Designing a small binder for ProX

The target is ProX, a prolyl-tRNA editing protein from the Asgard archaea.

Target sequence: MEPALAAWLEENGVEYKIHTHPAVFTAAEAKIHCSHIPGLHCKNLFLKEKDTENFYLVTIPADQRLDIKSLRSKLKSAHLTFANEEDLEKYLGLTKGAVSPLGLVNDKTNKVVIVLEEIVWEANKVTFHPNINTKTLELSKDSFHRFIKNTGNRLLVLDL

The starting binder, a helical miniprotein of 63 residues: PSVKELFDLMKKNFTPETKEYFLEFLDLYDDYKSDGMSEEEIYEQMKAFMLQFPEFEDILKAL

Predicted complex (target, then binder):
């Protein structure tokens, strides 16, 4: 985990438990190396409304399939595209993989709208990669809620 | 490489879960074409999609 992310979490009173494991490059590897980690495992998509600067970071349970057409309707958004490599670096501090809400500490302008499936927001415990696929953070409900609120980014909790 | 060639590369490397992610992308493919996206733009969307998941890193390295 990058020192800047760790410092941000401590400064904002966000408690976590960290797990180190082999790098995860497939869902099968995630099952082998991460399934023992308690909490809700999540899937994250970083989306952009086409031809705009409107960004959404969408988080759902890992075993749930996202219907992007339904999401577009609920957001009242024009056509959605995937945020590109430049956007990933600019807003999440990522060059590849390991997209999660934890990357939002790099969103200096609070531009990204956080979109959470209700199950994620209400979970007693959640897990995310801290911008690296060899580590997993375990956060309680209270810690995750504090993280989200302290980012300052706009939050939408939706039934997806 | 073409969109077809990238689809073929993904198919060769499927796990049950990466196949499911690929099916999510396919749901959008027809919409992208009907909205007038070029094959080049659609190819870049496939790359953008795969970049968000560690499961596709090996495929991306092969490009």

The site on ProX combines hydrophobic strand residues (Leu45, Phe46, Phe82) with nearby loops, helices and positively charged side chains, including Lys43, Arg65 and Lys96. All structures and outcomes here are computed predictions, not laboratory measurements. Each candidate is compared with the reference, the best design so far.

Do glutamate 17 to leucine, alanine 48 to leucine and glutamate 55 to proline make predicted binding better or worse?

Result: Neither; it looks about equal. Binder positions 17 and 55 let go of target Ala27, while Leu48 keeps target Phe82 and reaches Asn84. Gains may offset losses, and the starting design remains the reference.

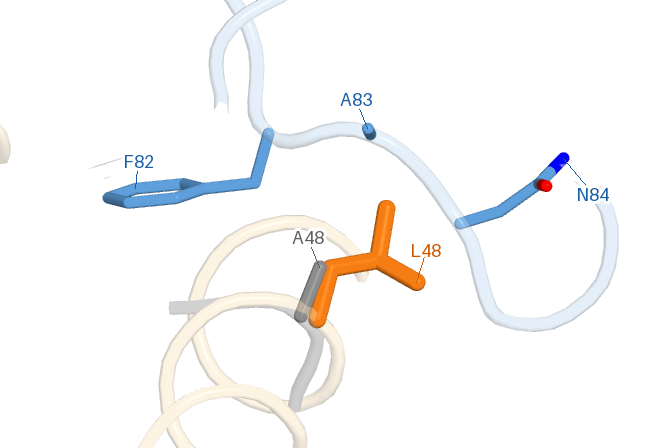
Alanine 48 to leucine beside target Phe82, Ala83 and Asn84, with the old side chain gray, the new one orange and target residues blue. The close-ups each come from a single predicted structure, whose polar contacts are dashed; the discussion ignores those that don't recur across predictions.

Should we expect leucine 23 to alanine, methionine 37 to leucine and leucine 51 to methionine to alter binding?

Result: No, predicted binding stays intact. Binder Ala23 keeps the backbone hydrogen bond to target Arg65, which needs no large side chain. Leu37 only grazes target Lys50, and Met51 loses target Lys96 and Gly97, at no apparent net cost.

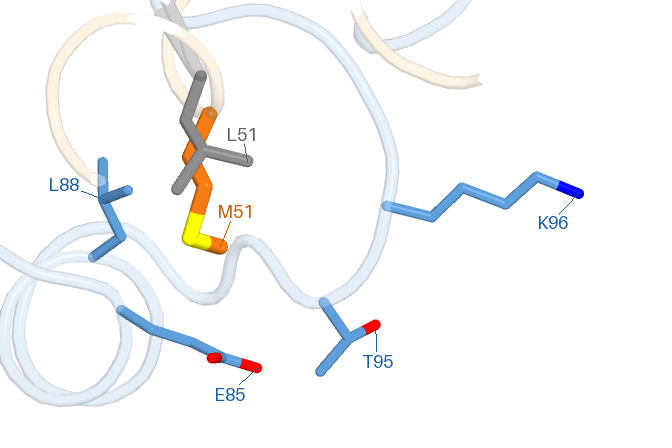
Leucine 51 to methionine near target Glu85, Leu88 and Lys96.

Is the lysine 61 to alanine candidate a stronger binder?

Result: No, it is predicted to bind about as well. The change removes a positive charge near target Lys96, so any repulsion between these flexible side chains is probably mild.

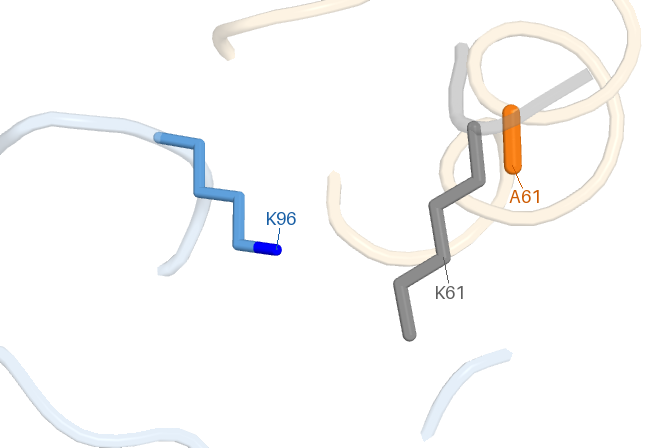
Lysine 61 to alanine near target Lys96.

For binding, are phenylalanine 25 to alanine, aspartate 35 to glycine and glutamate 57 to aspartate an improvement or a regression?

Result: Neither; the prediction is on par. Binder positions 25 and 35 lose target Phe82 and His79 respectively, and Asp57 only brushes the target's own Phe25. The binder shifts, and new salt bridges from its Glu17 and Glu20 to target Lys43 and Arg65 may compensate.

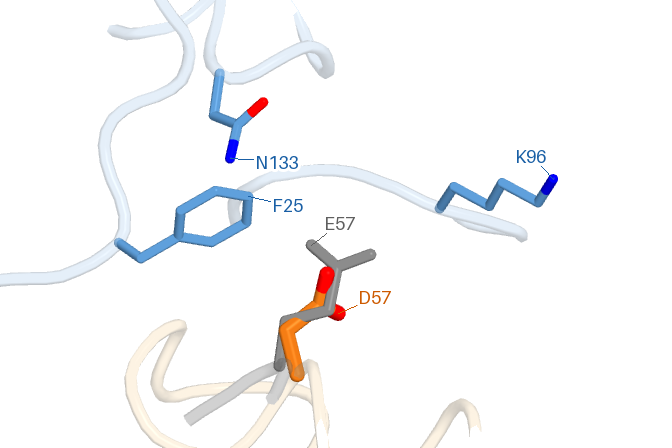
Glutamate 57 to aspartate near target Phe25, Lys96 and Asn133.

How does serine 2 to threonine compare with the reference in predicted affinity?

Result: It matches closely. Neither residue makes lasting contact with the target from this binder loop.

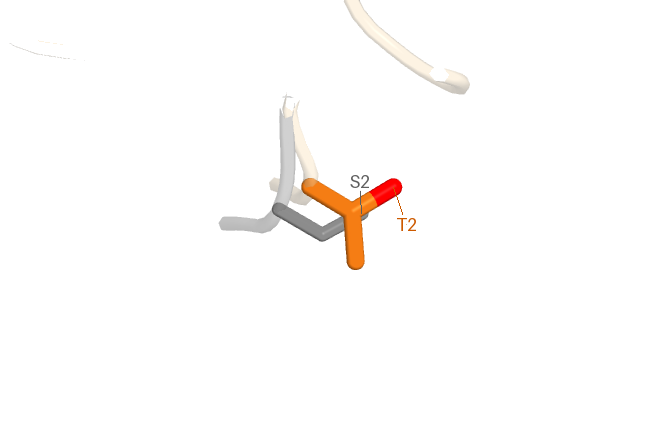
Serine 2 to threonine, with no target residue near enough to draw.

Does leucine 23 to isoleucine leave predicted binding better or worse?

Result: Neither; it looks much the same. Ile23, in the binder's second helix, still rests against target Arg65 but loses the backbone hydrogen bond, suggesting that this bond is dispensable.

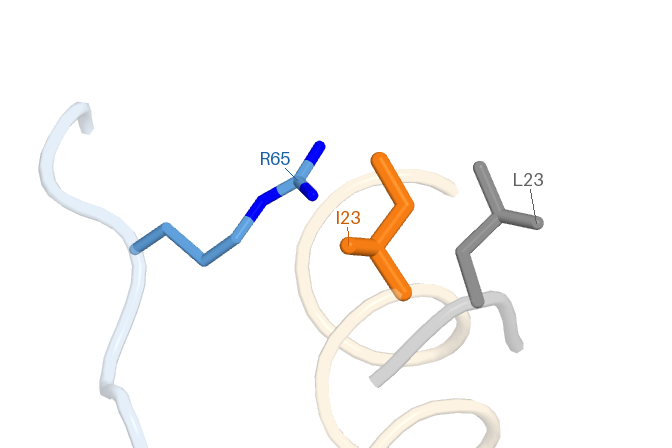
Leucine 23 to isoleucine beside target Arg65.

Should we expect glutamate 17 to methionine and aspartate 31 to glutamine to leave binding intact?

Result: Yes, predicted binding holds. Binder Gln31 hydrogen bonds to target Arg72 and leans on His79, which the shorter aspartate hardly reaches. Binder Met17 loses target Ala27, so the effects may cancel, or both may be small.

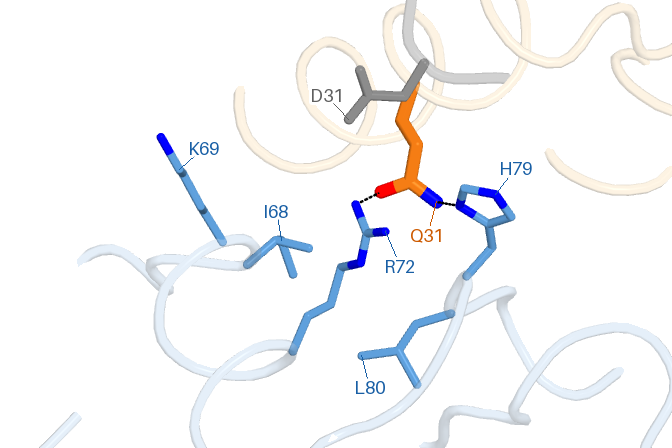
Aspartate 31 to glutamine among target Lys69, Arg72 and His79.

Does glutamine 52 to arginine make a stronger binder?

Result: No, it is predicted to be far weaker. Gln52, in the binder's third helix, nestles against target Phe46, Leu88 and Val99 and hydrogen bonds to the backbone of Phe46 and Ala83. Arginine yields no reliable model of the complex; it is probably too long and too charged for this niche.

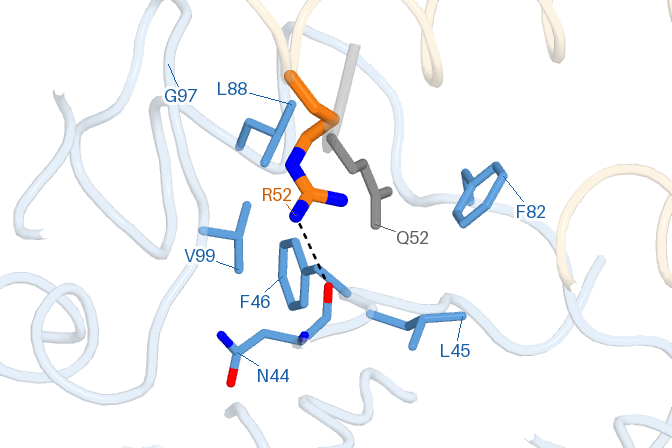
Glutamine 52 to arginine among target Phe46, Leu88 and Val99.

Is glutamine 52 to lysine an improvement or a regression?

Result: A large regression in predicted binding, again without a trustworthy placement. Lysine is slimmer than arginine, which suggests that burying a charge, or losing the amide's bonds to the target backbone, matters beyond bulk alone.

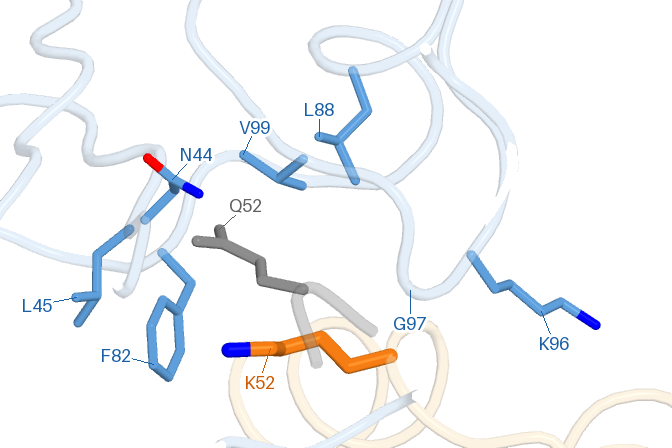
Glutamine 52 to lysine among target Leu45, Phe82 and Val99.

How do leucine 28 to lysine and phenylalanine 49 to aspartate compare with the reference?

Result: They fall short in predicted affinity. Both original binder residues cover target Phe82, and Leu28 also meets target Ile68. Charges probably suit this greasy patch poorly, though the new arrangement is uncertain and neither change can be blamed alone.

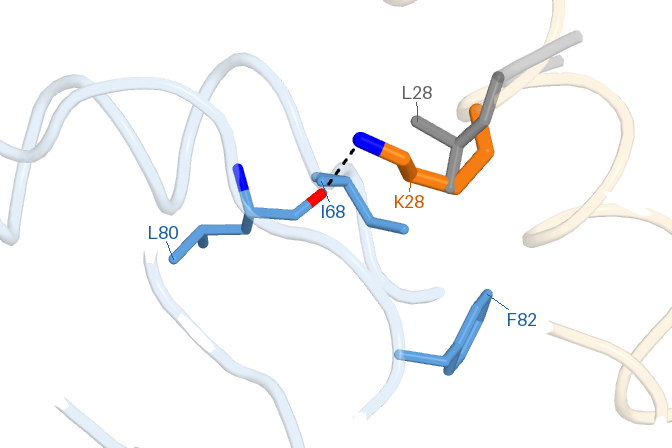
Leucine 28 to lysine near target Ile68, Leu80 and Phe82.

Does glutamine 52 to aspartate make predicted binding better or worse?

Result: Far worse, and the binder cannot be placed with confidence. Aspartate is shorter than glutamine and its side chain cannot donate a hydrogen bond. With both signs of charge failing, the target's niche appears to favor the neutral amide.

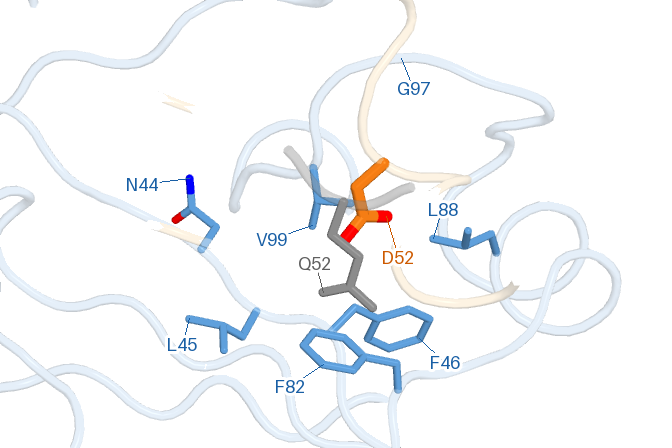
Glutamine 52 to aspartate among target Phe46, Leu88 and Val99.

Should we expect glutamate 24 to lysine and aspartate 31 to serine to alter binding?

Result: Yes, the prediction changes for the worse. Binder Glu24 forms a salt bridge with target Lys43, lies against Arg65 and bonds to the Leu66 backbone. Neither new residue holds the target, and the binder shifts, losing its Asp27 salt bridge to target Arg65. Repulsion of Lys24 by this positive patch is plausible, but that change is not tested alone.

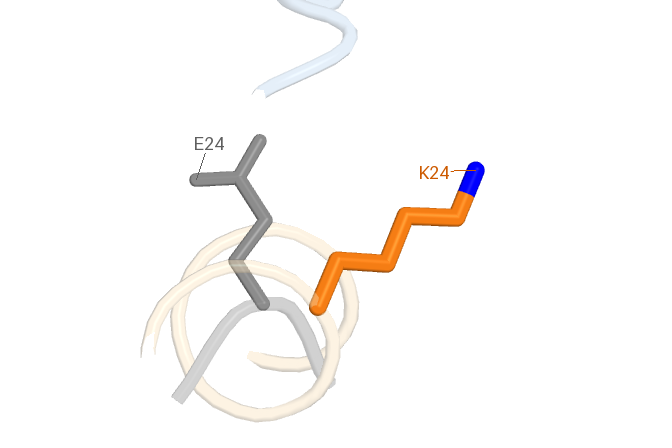
Glutamate 24 to lysine, with the old binder overlaid on the new pose and no target residue near enough to draw.

Does glutamate 57 to aspartate, on its own, make a stronger binder?

Result: Yes, it is predicted to be stronger. In the binder's fourth helix, the shorter Asp57 still touches target Phe25 and Lys96 but gives up the salt bridge to Lys96. The contacts do not explain the gain, which is absent when the same change accompanies those at positions 25 and 35. This candidate becomes the reference.

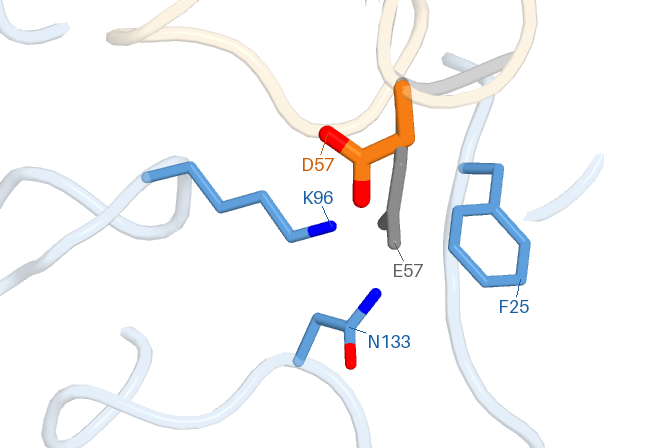
Glutamate 57 to aspartate beside target Phe25, Lys96 and Asn133.

Are leucine 28 to isoleucine and proline 54 to phenylalanine an improvement or a regression?

Result: Neither; predicted binding is on par. The larger binder Phe54 adds target Ala98 and Ile132 to its neighbors, while Ile28 loses target Leu80. The wider contact brings no net benefit, and neither change is kept.

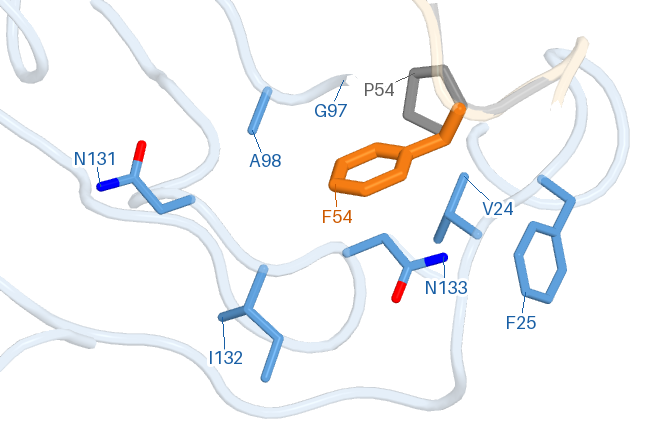
Proline 54 to phenylalanine near target Phe25, Ala98 and Ile132.

How do leucine 28 to valine, alanine 48 to histidine and leucine 51 to methionine compare with the reference?

Result: They outperform it in predicted affinity. Where binder Ala48 touches only target Phe82, His48 hydrogen bonds to that residue's backbone and extends along Ala83 and Asn84. The smaller Val28 touches less of the target, and Met51 keeps leucine's contacts with target Glu85 and Gly97. Histidine is a tempting explanation, but no candidate isolates it. All three changes are carried forward.

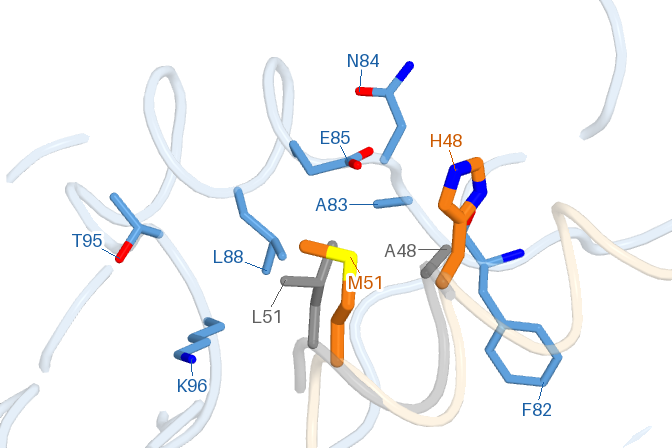
Leucine 51 to methionine and alanine 48 to histidine along target Phe82, Ala83, Asn84 and Glu85.

Do threonine 18 to tyrosine and glutamate 24 to asparagine leave predicted binding better or worse?

Result: Better. Binder Thr18 has no stable partner, whereas Tyr18 reaches target Thr26 and Ala27 and bonds to the Ala27 backbone. Next door, binder Glu17 gains a salt bridge to target Lys31. Asn24 gives up the bridge to target Lys43 but keeps Arg65 and the Leu66 backbone bond. The new contacts may outweigh the losses, though the two changes cannot be separated. Both join the reference.

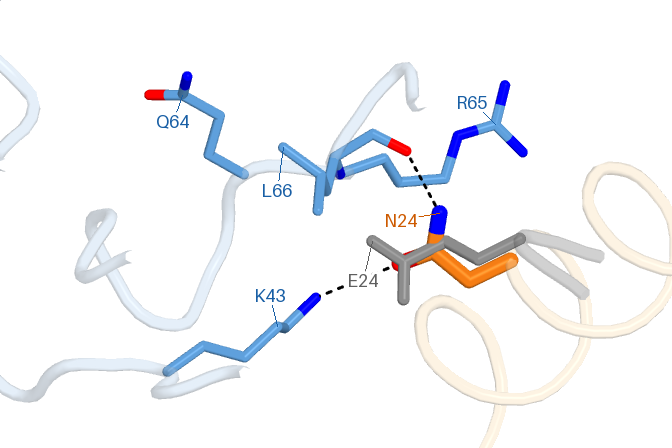
Glutamate 24 to asparagine near target Lys43, Arg65 and Leu66.

Should we expect leucine 23 to valine, glutamate 41 to aspartate and glutamate 55 to lysine to alter binding?

Result: Yes, predicted binding is far worse. In the reference, binder Leu23 meets target Arg65, Glu41 skims target Lys50, and Glu55 lies against target Thr26, Ala27 and Ala30. Since an earlier candidate tolerates Pro55, adding a positive charge is more suspect than losing glutamate. With three changes and no dependable structure, the cause stays open, and none is kept.

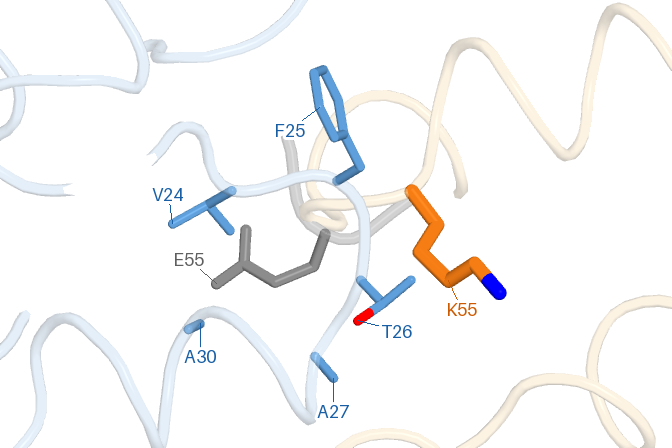
Glutamate 55 to lysine, overlaid on the earlier design's pose, near target Thr26, Ala27 and Ala30.

The best design carries Tyr18, Asn24, Val28, His48, Met51 and Asp57, and is predicted to bind far better than the start, with a confidently modelled interface.

Final sequence: PSVKELFDLMKKNFTPEYKEYFLNFLDVYDDYKSDGMSEEEIYEQMKHFMMQFPEFDDILKAL

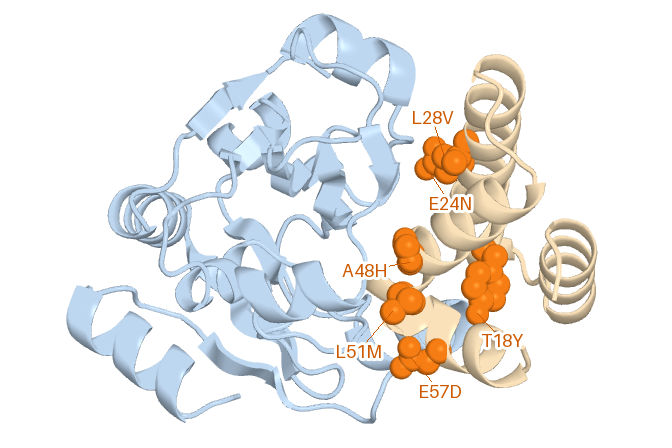
The final complex, with the target pale blue, the binder pale orange and side chains that differ from the start as orange spheres.

What does ProX want from a binder? The predictions most clearly favor glutamine at binder position 52, bonding to the target backbone at Phe46. Around it, they favor hydrophobic residues at 28 and 49 over target Phe82. The best design also reaches the target backbone through Tyr18, Asn24 and His48, although each arrives alongside other changes. Its acidic Glu17, Asp27, Asp31 and Asp35 pair with target Lys31, Arg65, Lys69 and Arg72 respectively, and aspartate is favored over glutamate at binder position 57.

The predictions argue most strongly against a charge at binder position 52. Less certainly, because the evidence comes from combined changes, they also argue against charges at 28 and 49 and against lysine at 24 or 55.